Engineer: A tryptophan stands out on a helix of our target, a carrier domain-containing protein from Actinomycetes. Facing it is a 68-residue minibinder.

The target sequence is: MITESDVARLLRESGLPLAEWDSSTELVLDSLTSVWLLHHLEEQYGIVVGPEDEDEVAASDSIGSLHLVLRRVQAGALEGARHVP

The starting binder is: SSPAQERALFKLILKELRKLKRAGPDEERQERILREAREEAGDGVDVERLMAFLREYIEMAAEKRRAA

Predicted structure:
């Protein structure tokens, strides 16, 4: 499962200049950083952030909150077969 | 650019990338994405970063097709 360390690495790969960080480290994600992040999530973790979650990811304002959103998206994808519409 | 403009740019770029994934990349669509981003946010668009992203995206997609 994705970790906070994974999130920090992906953010750096997406062009965000992160130095020392912890869960409360503030994030201000611009559009391109967010797009890069979503691309890396899909490519490296198979996590597809759908339209209902895109805004929450892009609006995340800390490492911890972004990590929680991504964990929820990841968990939801694994359980999607149980929630037949 | 404002938070609202950044959100609109984000959604516009994602929508166009999904079309590139389905149809494959072409240079006209890449230029369209750049034009529409500038219409949405004007001088707030970092064109160099957007161009760099599109180039890497296309290279990665091409490499995956060769590896498959």
């Amino acid at each position: 499962m994705i970790t906070e360390s994974d999130v920090a690495r992906l953010l750096r790969e997406s062009g965000l200049p992160l130095a020392e960080w912890d869960s409360s480290t503030e994030l201000v994600l611009d559009s391109l950083t967010s797009v890069w992040l979503l691309h890396h999530l899909e490519e490296q973790y198979g996590i597809v952030v759908g339209p209902e979650d895109e805004d929450e990811v892009a609006a995340s304002d800390s490492i911890g909150s972004l990590h929680l959103v991504l964990r929820r998206v990841q968990a939801g994808a694994l359980e999607g077969a149980r929630h037949v519409p | 650019s404002s938070p609202a403009q950044e959100r609109a740019l984000f959604k516009l770029i994602l929508k166009e990338l999904r079309k590139l994934k389905r149809a494959g990349p072409d240079e006209e669509r890449q230029e369209r994405i750049l034009r529409e981003a500038r219409e949405e946010a004007g001088d707030g668009v970092d064109v160099e970063r957007l161009m760099a992203f599109l180039r890497e995206y296309i290279e990665m997609a091409a490499e995956k097709r060769r590896a498959a």

Analyst: That tryptophan is W36. Its neighbours on the target include nonpolar L32, V35 and L38 and acidic D30, E42, E43 and E54, and the binder meets this surface with helices 1 and 3. Every structure here is computed, and every binding outcome is inferred from those structures, not measured.

Engineer: In binder helix 1, L14 rests against target V35, L38 and E54; in helix 3, K64 forms a salt bridge with target E43. Does L14R+K64R raise, lower or preserve predicted binding?

Analyst: Raises it, so this mutant becomes the current lead. R14 forms salt bridges with target E42 and E54 and a hydrogen bond to the V49 backbone, while R64 only grazes E43. Arginine probably suits the acidic surroundings of position 14, though neither replacement is tested alone.

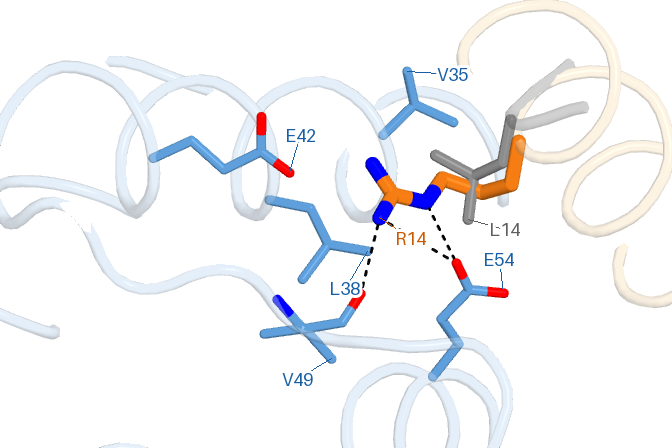
L14R beside target V35, L38, E42, V49 and E54, with the old side chain gray, the new one orange and target residues blue. Dashes in these pictures mark polar contacts in a single prediction; a bond that most other predictions lack is treated as absent in the text.

Engineer: Binder K11 pairs with target D55, and F53, in helix 3, lies against target V35, W36 and H39. Gain, loss or no change from K11R+F53N?

Analyst: A large predicted loss, with no reliable placement of the binder. K11R keeps its charge, so removing the ring from a nonpolar patch is the likelier cause.

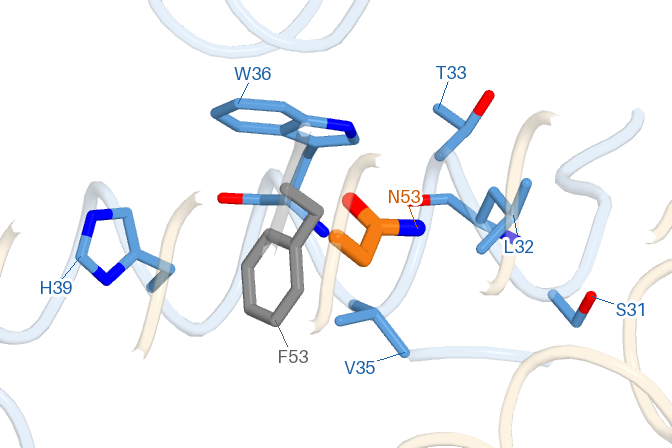
F53N laid onto the earlier design's pose, near target L32, V35, W36 and H39.

Engineer: F53M changes that same ring by itself. Keep or toss, binding-wise?

Analyst: Toss; predicted binding worsens. M53 contacts target L32, V35 and W36 but misses H39. A flexible nonpolar chain seems only a partial substitute for a broad aromatic face.

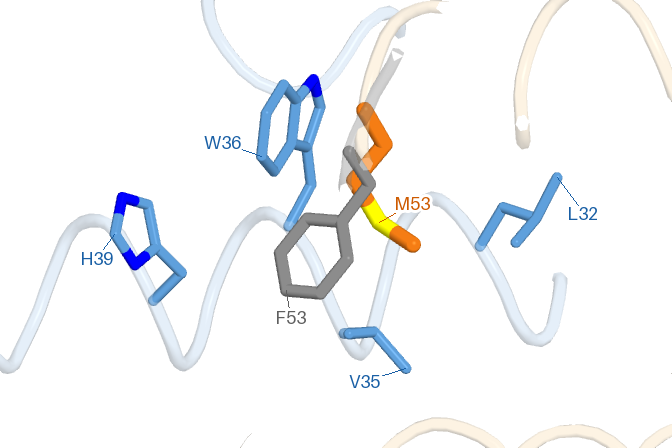
F53M with target L32, V35, W36 and H39.

Engineer: In binder helix 3, E56 leans on target W36 and R64 grazes E43. Does E56R+R64W raise, lower or preserve binding?

Analyst: Lowers it sharply, in the prediction. R56 still meets target W36 and W64 finds H39, but the binder shifts, and its K11 loses the bridge to target D55. Either replacement could be responsible.

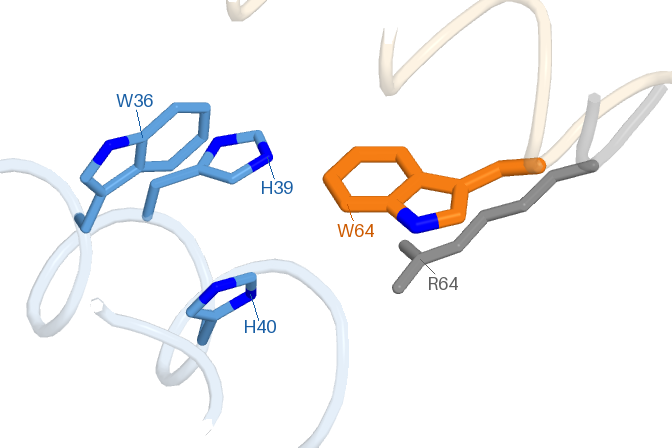
R64W near target W36, H39 and H40, with the old binder laid onto the new pose.

Engineer: On the same helix, L50 contacts target L32, and Y57 brushes target H39. Gain, loss or no change from L50M+Y57A?

Analyst: A large computed loss, and no dependable pose. Losing the leucine's shape or the tyrosine's bulk may unsettle helix 3, but their effects can't be separated.

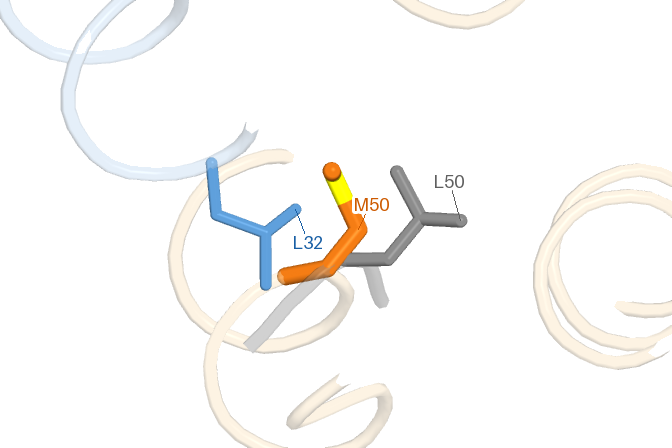
L50M beside target L32.

Engineer: Binder R49 bridges to target D30, touches L32, and hydrogen-bonds to T33 and the S14 backbone. R49I: keep or toss?

Analyst: Toss; expected binding is far worse, and the binder's position becomes uncertain. Isoleucine can supply neither the charge nor those hydrogen bonds, which probably help locate helix 3.

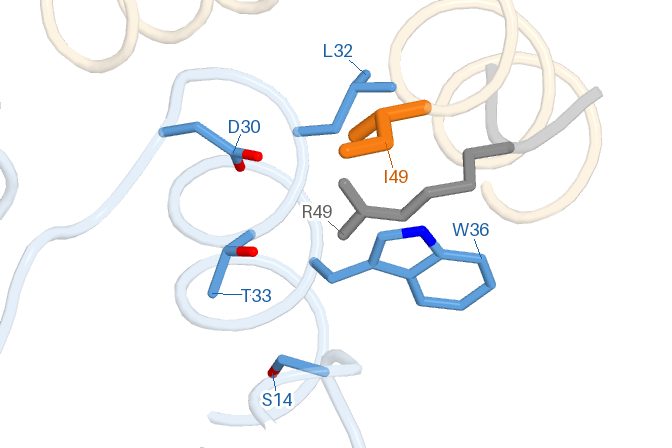
R49I laid onto the earlier design's pose, near target S14, D30, L32 and T33.

Engineer: L9, in binder helix 1, sits against target S31. Does L9E raise, lower or preserve predicted binding?

Analyst: Lowers it greatly. E9 gains a hydrogen bond to target S31, but binder R49 loses its bonds to S14 and T33, and binder L50 leaves L32. One new hydrogen bond may not repay the cost of partly burying a charge.

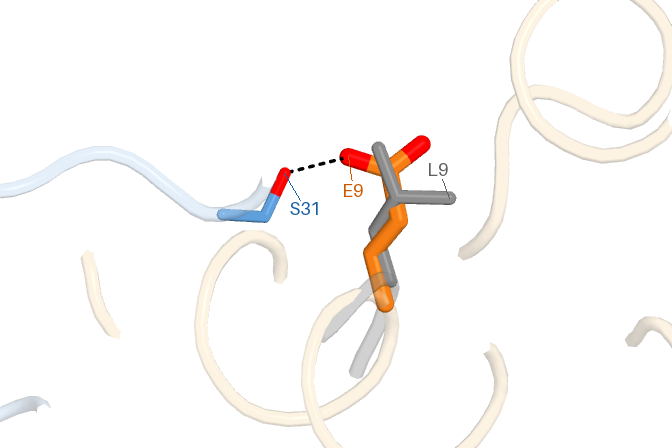
L9E beside target S31.

Engineer: Binder Q5, early in helix 1, has no consistent target contact. Gain, loss or no change from Q5E?

Analyst: A large predicted loss. E5 makes no lasting contact either, yet the pose moves, and binder K11 and R18 lose their bridges to target D55 and E54. Repulsion from the acidic target is possible, but local contacts don't explain this result.

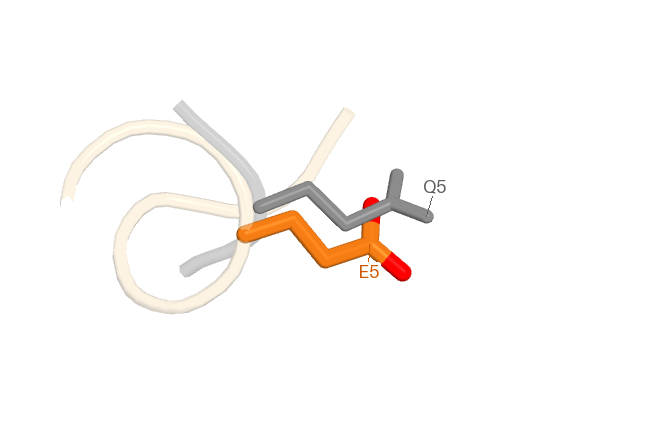
Q5E, with no target residue close enough to draw.

Engineer: Binder F10, in helix 1, nestles among target S31, S34, V35, L38, E54 and A58, while binder E56 rests on W36. F10D+E56L: keep or toss?

Analyst: Toss; modelled binding falls steeply, with no trustworthy pose. Putting a short acid in place of that well-surrounded ring is the likely problem, although E56L may contribute.

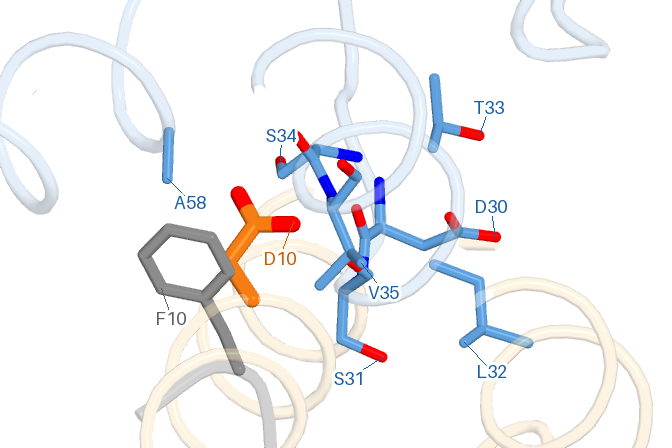
F10D laid onto the earlier design's pose, near target S31, S34, V35 and A58.

Engineer: Binder I13, in helix 1, contacts target V35, and binder E56 again starts on W36. Does I13V+E56W raise, lower or preserve binding?

Analyst: The prediction lowers it by a wide margin and leaves the complex unresolved. A tryptophan might crowd target W36, but there are no reliable contacts to show which replacement matters.

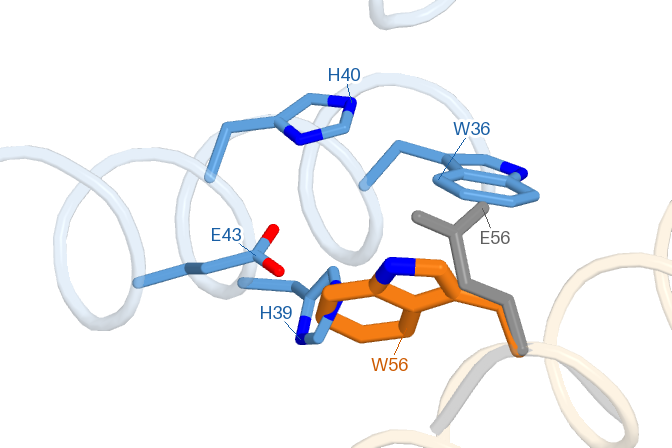
E56W laid onto the earlier design's pose, near target W36, H39, H40 and E43.

Engineer: Binder F10 covers target V35 and its neighbours, and binder R14 bridges E42 and E54. Gain, loss or no change from F10N+R14K?

Analyst: A large computed loss, without a credible docking position. Asparagine lacks the ring's nonpolar surface, and lysine cannot spread hydrogen bonds as arginine does. Both could matter.

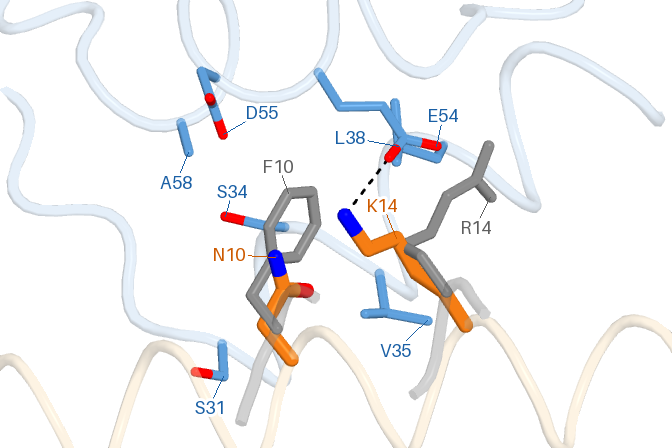
F10N+R14K with target S31, S34, V35, L38 and E54.

Engineer: F53D replaces the binder ring lying on target V35, W36 and H39. Keep or toss?

Analyst: Toss; predicted binding is much worse, and no pose is convincing. A carboxylate is costly to strip of water against nonpolar residues. Together with the milder loss from methionine, this suggests the position needs a hydrophobic side chain.

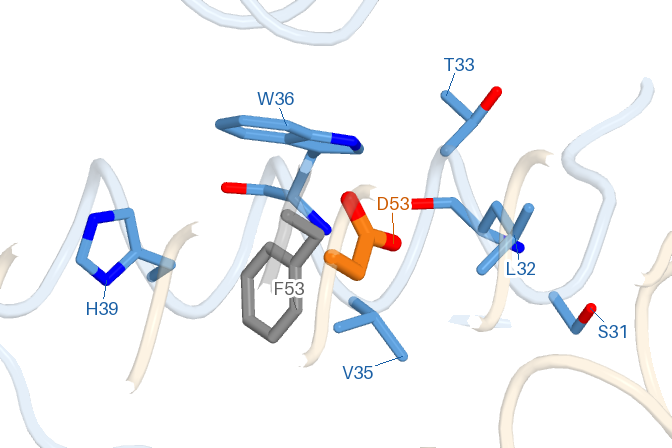
F53D laid onto the earlier design's pose, near target L32, V35, W36 and H39.

Engineer: Binder F10 reaches from target S31, S34 and V35 across to L38, E54 and A58. Does F10H raise, lower or preserve predicted binding?

Analyst: Lowers it severely. H10 keeps the first group and hydrogen-bonds to target S34, but no longer reaches L38, E54 or A58. A smaller, more polar ring apparently fills this space poorly.

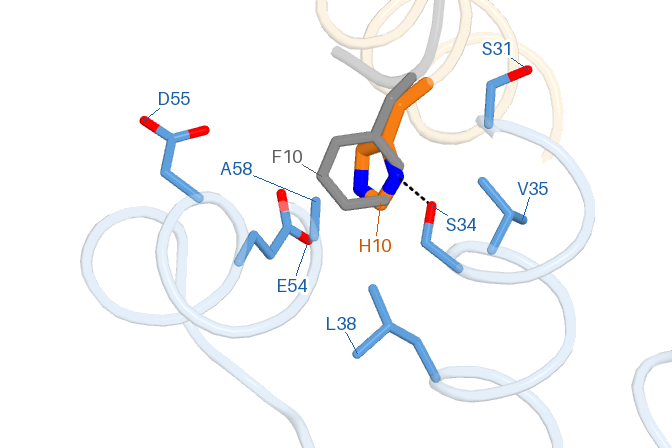
F10H among target S31, S34, V35, L38, E54 and A58.

Engineer: A52, in binder helix 3, just skims target W36. Gain, loss or no change from A52M?

Analyst: A predicted loss. M52 only brushes target L32, and the binder shifts, separating its L50 from L32 and its R49 from target S14 and T33. The added bulk seems to displace more than it contributes.

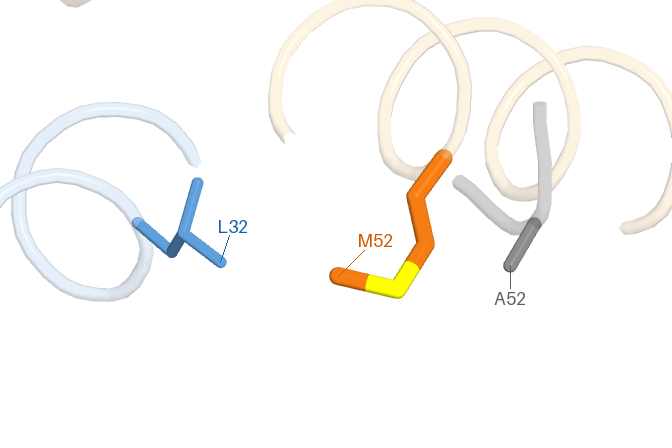
A52M near target L32, with the old binder laid onto the new pose.

Engineer: L9N changes the binder leucine resting on target S31. Keep or toss?

Analyst: Toss; computed binding worsens. N9 hardly reaches target S31, and although binder R7 gains a bridge to D55, binder R18 loses its bridge to E54. Since L9E also loses, nonpolar character probably helps here.

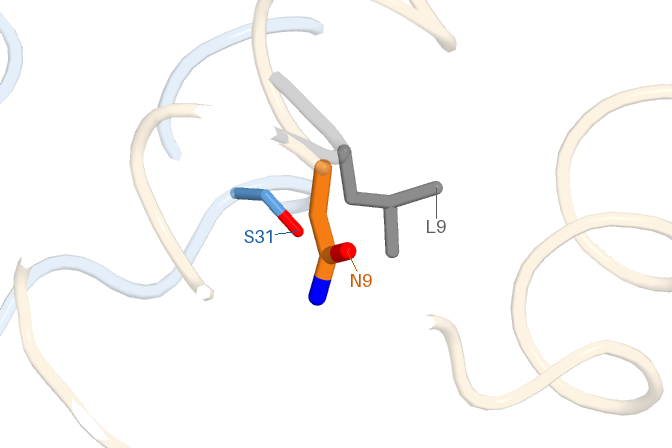
L9N beside target S31.

Engineer: Binder F10 sits against target V35, L38 and their neighbours, and binder K11 pairs with D55. Does F10N+K11N raise, lower or preserve expected binding?

Analyst: Lowers it heavily, leaving no reliable arrangement. Both a ring and a positive charge disappear. The result fits the other F10 mutants, but K11N's share is unknown.

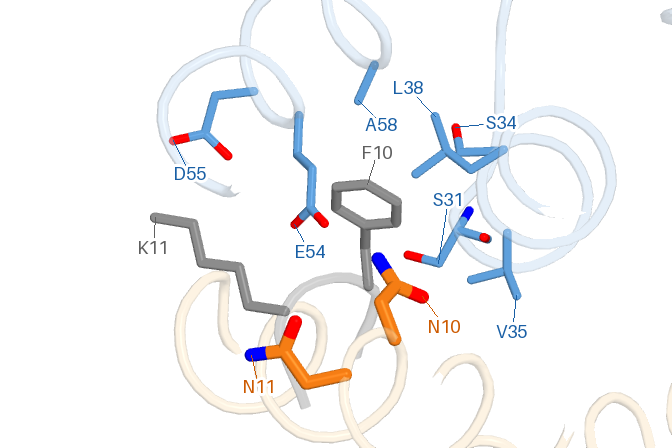
F10N+K11N with target S31, V35, L38, E54 and D55.

Engineer: I13G removes the binder side chain that contacts target V35. Gain, loss or no change?

Analyst: A predicted gain, making this the current lead. G13 scarcely meets V35, but binder L9, R14 and L17 pick up target L32, V35 and H39, respectively. Some contacts go, including binder F10 with A58 and binder K11 with D55. Glycine usually destabilizes a helix, but here the freed space may let helix 1 settle closer. That also casts suspicion on E56W in I13V+E56W, though valine may simply free too little room.

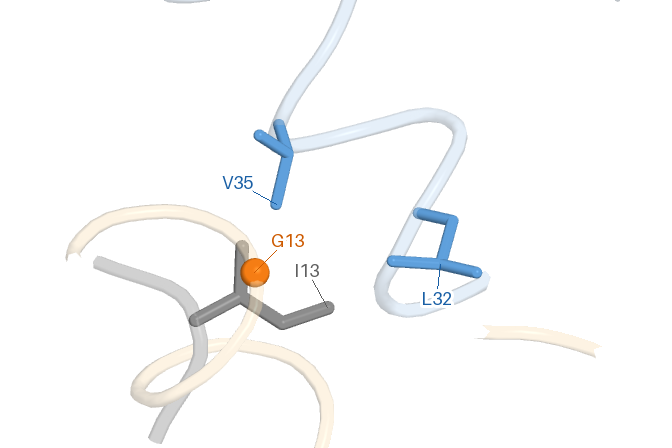
I13G with target L32 and V35.

Engineer: Which design comes out best overall?

Analyst: The one carrying I13G+L14R+K64R. Its predicted binding is far better than the starting binder's, and its interface is modelled with confidence.

Its sequence is: SSPAQERALFKLGRKELRKLKRAGPDEERQERILREAREEAGDGVDVERLMAFLREYIEMAAERRRAA

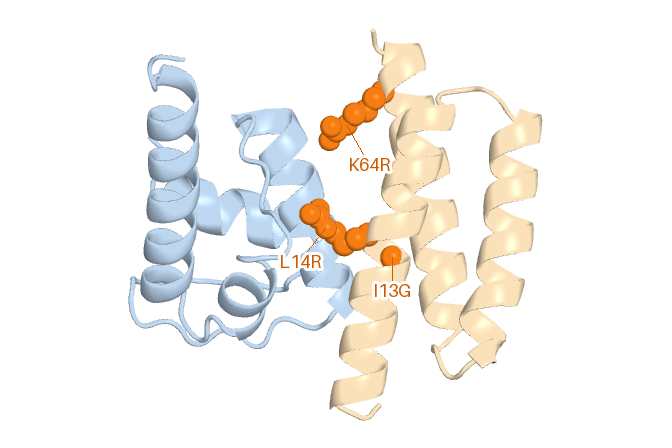
The whole final complex, with the target pale blue, the binder pale orange and the side chains that differ from the start as orange spheres.

Engineer: So what does this target want from a binder?

Analyst: The predictions favor two phenylalanines on its nonpolar patch: binder F10 against target S31, S34, V35 and L38, and binder F53 against L32, V35 and W36. Nearby, they favor leucine at binder position 9 and glycine over isoleucine at 13. Binder E56, Y57 and M60 also gather around target W36, though their individual contributions are untested.

Around that core, they favor positive side chains facing the target's acids: binder R49 at D30 and, probably, binder R14 between E42 and E54. Binder K11, R18 and K21 add bridges to target E54, E42 and E43, respectively.

They disfavor polar or charged replacements at binder positions 9, 10 and 53, an acid at 5, isoleucine at 49 and methionine's extra bulk at 52. At 9 and 10, even a new hydrogen bond is not predicted to make up for losing the nonpolar side chain.